The target is a DUF7793 domain-containing protein with the sequence: MKKIITKTAEFSLDKRGFLKIVFLNNTEDIDESEVNIHIKAAGEIAGYSKLAVLADVRLGSHSIDKKAKEMIATYNMKKAEAIIINSLAHRIIGNFYLKLSKRMNKNFPVKLFLNEKEAIQWLLTYV

The starting nanobody, numbered sequentially rather than by an antibody scheme, is: DVQLVESGGGLVQPGGSLRLSCAASESSFSNFDYAWYRQGPGEQRELVAVITDDGDPEYADSVKGRFTISRDNAKNMVYLLMSNLRPEDTAVYYCNRLFRGPWGQGTQVTVSS

Folding the sequences together gives this model.
């Protein structure tokens, strides 16, 4: 099974057909360079096609700068995105991401979840 | 490393007000979200308020309506105006980028009659 690990996240293809991104338990920043690395990793894992995406941020404590936030919000090679959170801070950032993504006219659904099972159940309707 | 210096804490009676200040020494201050956290005796550190790089504030439910976070990008400052203080607001208050450690010394706020 192919995996790509960056400073902040691990990328893999789940056998159920979605891109899985697990944020690492560290405090590395996410800047423009790291987002470019994320985009390349996603493309290599996904074969440069749109996939449903599971983003597990529960272990992550990564500060994201303004440019990186804009790059993430404009990236649209996703069928849907489920984000697994476990804190108020993650919910606040997730909600700002949803707001920014709406402003950028993204056309795929994004939803926040408090547990993995519900996130995967929802995400599989888009595989 | 980012250096952040918190100040403005002190002893205050219930119902009183304090303004906390956070001086950041990083050139990219305007690019980041900042937050105030607090840790009471024997408690885990908890998020109190967030202010985004664009100046949008959000608050923990326990302080909404009583605390106001703000920032001054020209001075690299983050502020927390605390009003109607209660004994349960007693804690060491820390400023940092959202999701960033390590932590500074913080500033002690004690609300007691």

All structures and effects on binding described here are computational predictions, not measurements.

The first variant makes the change F32Y in the binder's CDR1, where F32 rests on target I64 and D65. It ranks about level with the starting design, which remains the template, the best design so far. Y32 keeps only the D65 contact, and binder L98 loses its backbone hydrogen bond to target S63, apparently at little cost.

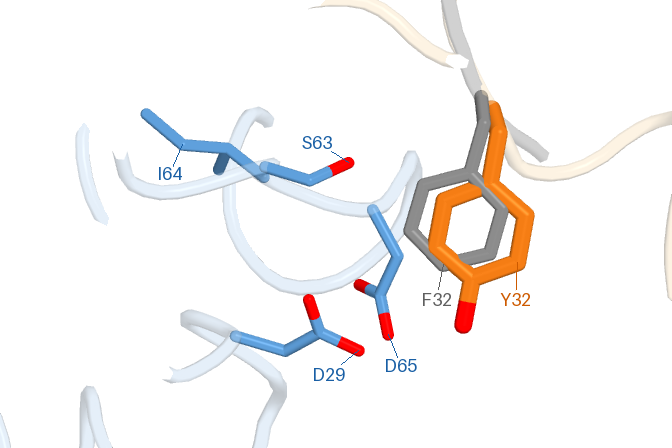
F32Y is shown near target D29, S63, I64 and D65, with the old side chain gray, the new one orange and target residues blue. Each close-up shows one of several predicted models, with close polar atoms joined by dashes; some don't hold up in repeat predictions, and the text doesn't count them.

T52L, L98M and F99N are introduced together. Binder T52 in CDR2 touches target F96; in CDR3, L98 meets target S63 and I93, while F99 lies against target S61, H62, A89, H90 and I93. The combination is predicted to destabilize the complex greatly. No reliable binding arrangement emerges. Losing the F99 ring is a plausible cause, though its effect is not isolated.

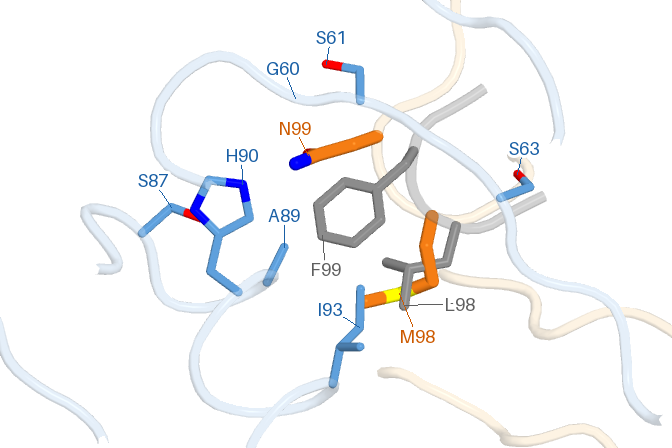
F99N and L98M are shown with target S61, S63, A89, H90 and I93.

F32D puts a carboxylate in place of the ring that contacts target I64 and D65. This variant is a far poorer predicted binder and cannot be placed on the target with confidence. Since tyrosine is tolerated, the likely problem is lost aromatic packing, repulsion from D65, or both.

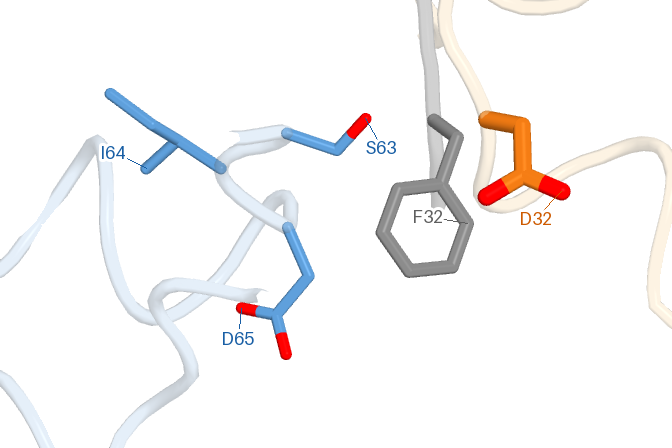
F32D is shown beside target S63, I64 and D65.

Another variant combines F32V and F99T, replacing the rings at target I64 and D65 and around target H90, with D53Y, replacing a CDR2 aspartate that forms salt bridges with target K66 and K69. It ranks far worse than the template. Its placement is too uncertain to assign contacts, but the smaller side chains may fail to cover the surfaces the rings occupied.

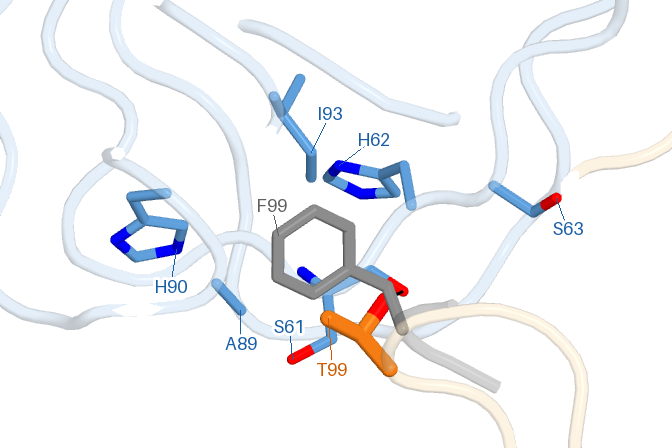
F99T is shown among target S61, H62, S63, A89, H90 and I93.

D56L exchanges a CDR2 aspartate lying against target F96 for a hydrophobic residue. Predicted affinity is essentially unchanged, and the template stays. Leucine also touches F96, which may be enough here, although binder D53 loses its salt bridge with target K66.

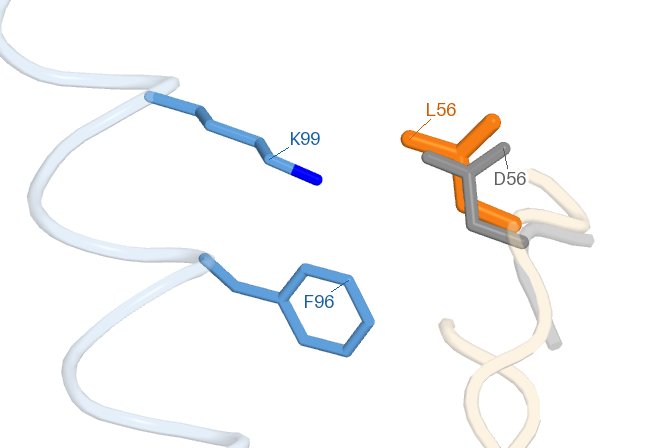
D56L is shown with target F96 and K99.

T52N alters another binder residue in contact with target F96. The change is predicted to stabilize the complex and enters the template. N52 still touches F96, while binder F32 and F99 lose contact with target I64 and H62, respectively. These contacts do not explain the gain.

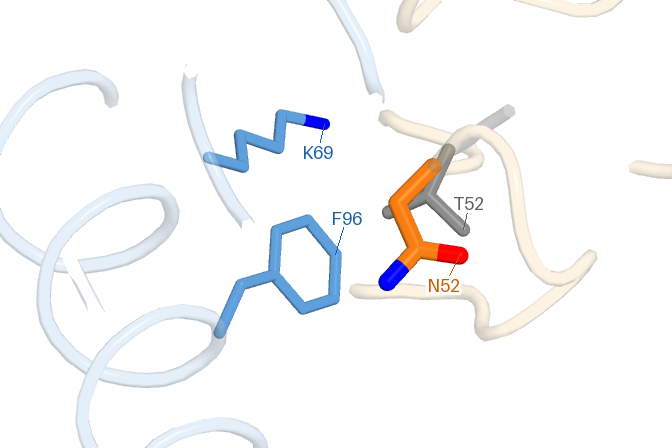
T52N is shown with target K69 and F96.

In CDR3, R97Y replaces an arginine that pairs with target D29. The variant is expected to be a weaker binder. Tyrosine finds no lasting contact with the target, suggesting that the lost charge pair is useful.

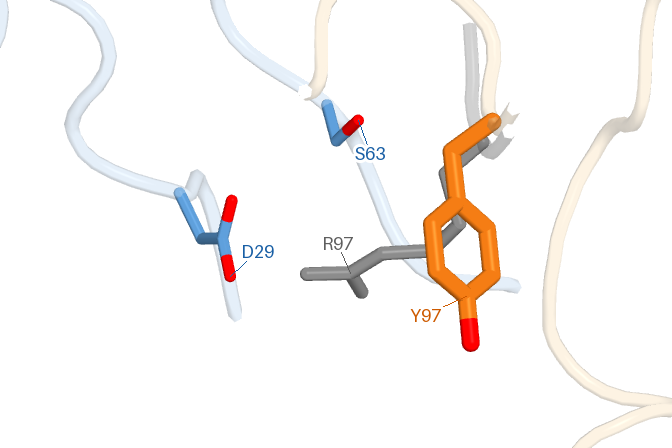
R97Y is shown near target D29 and S63.

F32Y returns on the N52 template, in which F32 touches only target D65. The ranking again hardly moves, and the change is not retained. Tyrosine makes the same contact, so its hydroxyl seems to add little.

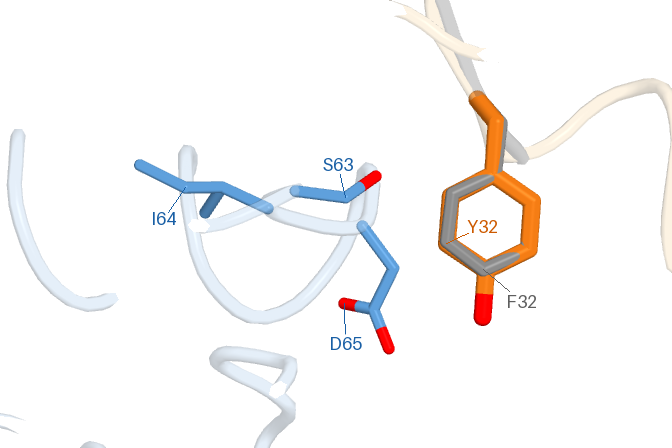
F32Y is shown beside target S63, I64 and D65.

D56W, E58I and R100K come next. In this template, binder D56 pairs with target K99, binder E58 lies on target I92 and F96, and binder R100 pairs with target D29. Together the changes are expected to reduce affinity sharply. W56 touches F96, I58 preserves the packing of E58, and K100 keeps the D29 salt bridge while hydrogen bonding to the backbone of target T27. Removing acidic groups near K99 may outweigh these contacts, but no single change can be blamed.

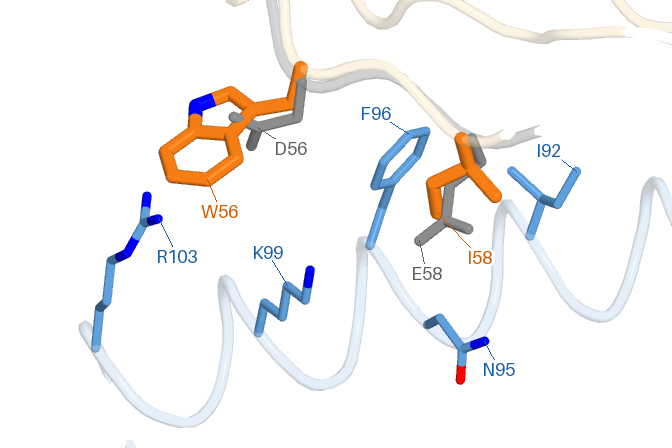
E58I and D56W are shown with target I92, N95, F96, K99 and R103.

L98F enlarges a CDR3 side chain that leans on target I93. The result is a better predicted binder and becomes the template. F98 reaches target A89 and I92 as well as I93, and binder F99 regains contact with target H62. The ring probably covers this hydrophobic helical surface more fully than leucine does.

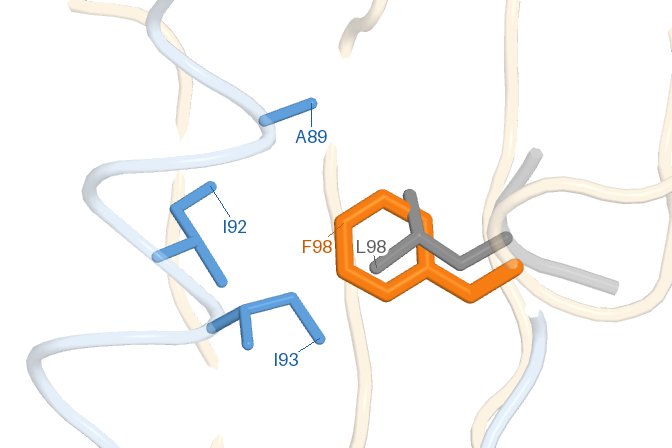
L98F is shown against target A89, I92 and I93.

D33G removes the CDR1 side chain that forms a salt bridge with target K69. This is predicted to destabilize the complex severely. Glycine only grazes K69, and binder D53 and D54 lose their salt bridges with target K66. Binder N52 gains a hydrogen bond to K69 and binder F32 reaches target S63 and I64, but these seem poor substitutes for the charge pairs.

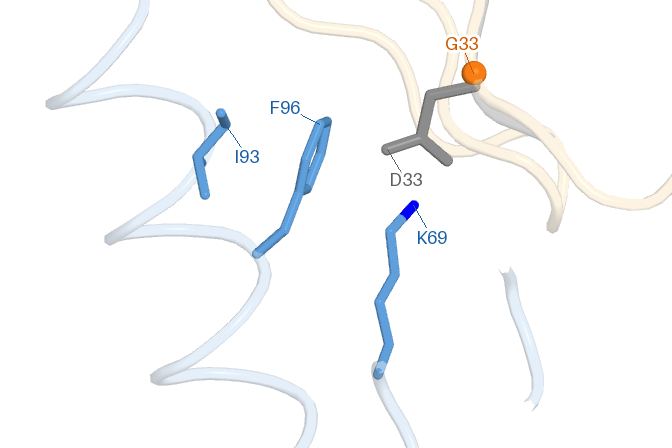
D33G is shown with target K69, I93 and F96.

N52E lengthens and charges the binder residue resting on target F96. The variant ranks far worse, even though E52 keeps that contact and forms salt bridges with target K69 and K99. Binder D53 and D54 meanwhile lose their pairing with target K66, so the glutamate may draw CDR2 out of a more favorable position.

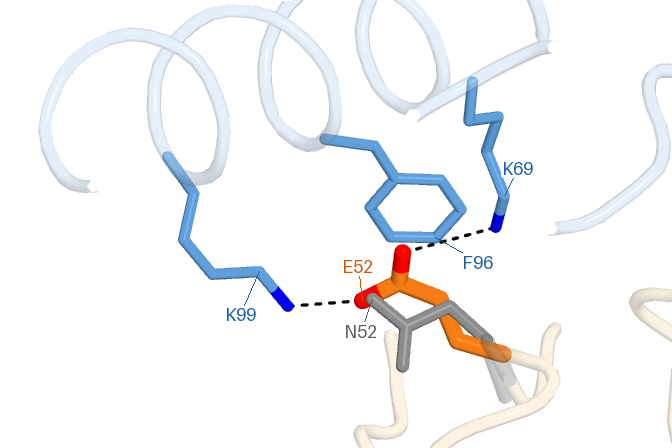
N52E is shown among target K69, F96 and K99.

N52K, D53E and E58V all fall in CDR2, where N52 touches target F96, D53 pairs with target K66 and K69, and E58 contacts target I92 and F96. A much weaker binder is expected. The packing persists, E53 still pairs with K69, and binder F32 gains contacts. However, salt bridges disappear between binder position 53 and K66, binder D54 and target K66 and R103, and binder D56 and target K99. Adding a lysine and removing an acid probably suits this basic surface poorly.

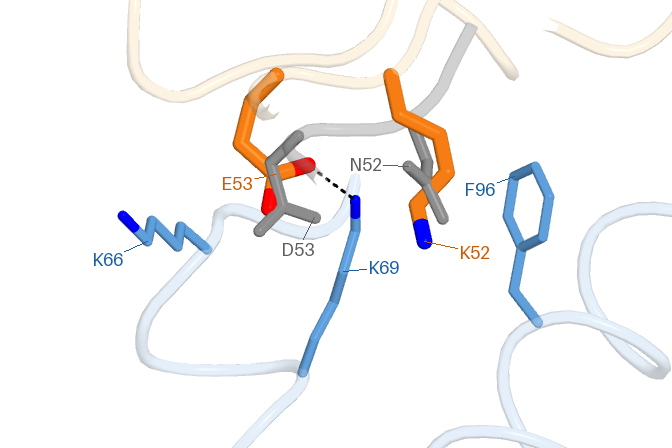
D53E and N52K are shown with target K66, K69 and F96.

The next variant carries F32Y, D53W and G101T. Binder F32 touches target D65, binder D53 pairs with target K66 and K69, and G101 in CDR3 has no persistent partner. The set is expected to enhance affinity, and all three changes join the template. Y32 stays on D65, W53 lies against K66, and T101 just brushes target T27. Binder positions 53 and 54 give up their salt bridges to those lysines, but binder N52 hydrogen bonds to K69, D56 reaches target F96, and E58 pairs with target K99. Because F32Y alone is neutral on earlier templates, tryptophan packing along the lysine chain is a plausible contributor, though no variant isolates it.

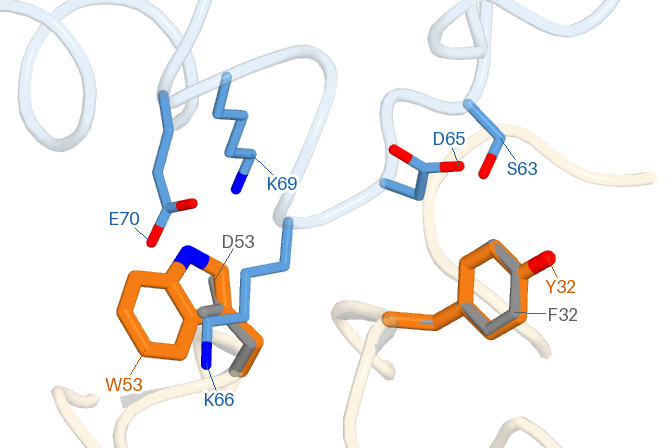
D53W and F32Y are shown with target S63, D65, K66, K69 and E70.

D56R reverses the charge of a binder residue that now touches target F96 and pairs with target K99. The variant is a poorer predicted binder. Arginine lies against K99 and close to target R103. Since uncharged leucine is tolerated in the starting design, repulsion may matter in addition to the lost salt bridge.

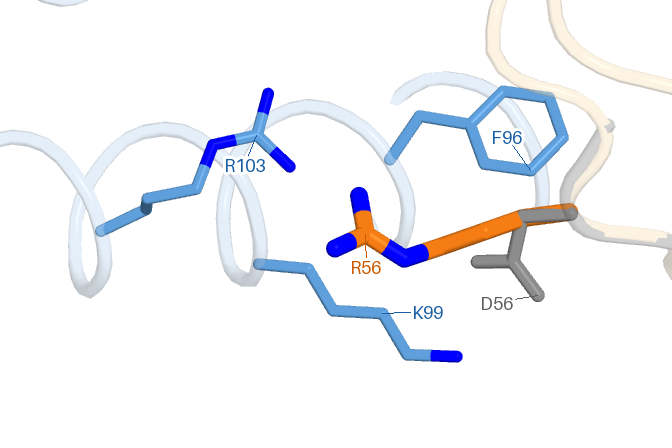
D56R is shown near target F96, K99 and R103.

N52Y, D56S and F99L are made together. Binder N52 contacts target K69 and F96, D56 contacts target F96 and K99, and F99 spans target S61, H62, A89, H90 and I93. These changes are expected to reduce affinity greatly. Y52 keeps F96 but hydrogen bonds to the backbone of target I92 instead of K69, S56 has no stable contact, and binder V50 and E58 lose F96. L99 makes a backbone hydrogen bond to S61 and touches H62 and I93, but misses A89 and H90. Thinner packing in both loops is a likely explanation.

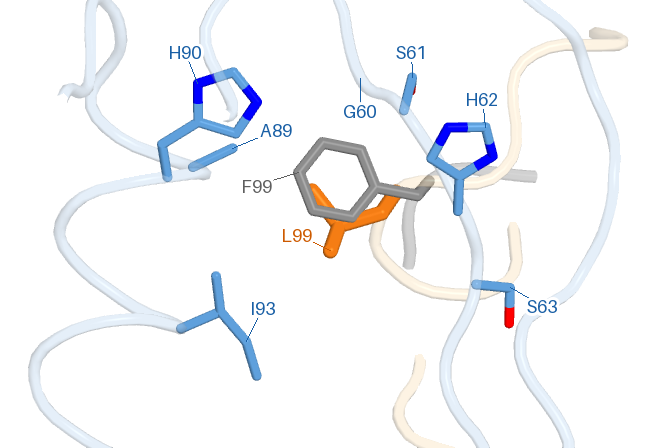
F99L is shown among target S61, H62, A89, H90 and I93.

The best design overall carries F32Y, T52N, D53W, L98F and G101T, ranks far better than the start, and has a confidently predicted interface. Its sequence is: DVQLVESGGGLVQPGGSLRLSCAASESSFSNYDYAWYRQGPGEQRELVAVINWDGDPEYADSVKGRFTISRDNAKNMVYLLMSNLRPEDTAVYYCNRFFRTPWGQGTQVTVSS

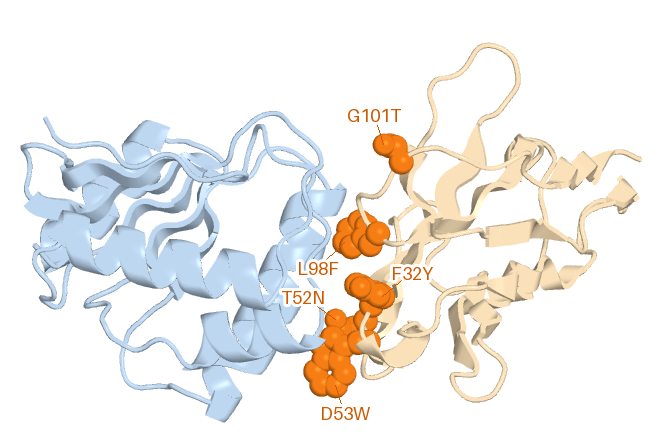
The final complex is shown with the target pale blue, the binder pale orange and side chains that differ from the start as orange spheres.

The predictions favor a binder that covers the target's hydrophobic helical surface and complements the charges around it. Aromatic rings at binder positions 98 and 99 cover the region of target A89, I92 and I93, flanked by binder L47 and V50, which are not varied here. Binder position 32 accepts phenylalanine or tyrosine beside target D65, and the backbone of binder N31 hydrogen bonds to that of target K66. The favored charges are an aspartate at binder position 33 for target K69, an arginine at 97 for target D29, and probably acids at 56 and 58 for target K99. Neutral asparagine does best at binder position 52, while tryptophan at 53 fits against K66, at least with its accompanying changes. The predictions disfavor an acid at binder position 32 or 52, a positive charge at 56, and removal of D33 or R97. Shrinking F99 also appears unfavorable, although that evidence comes only from combined changes.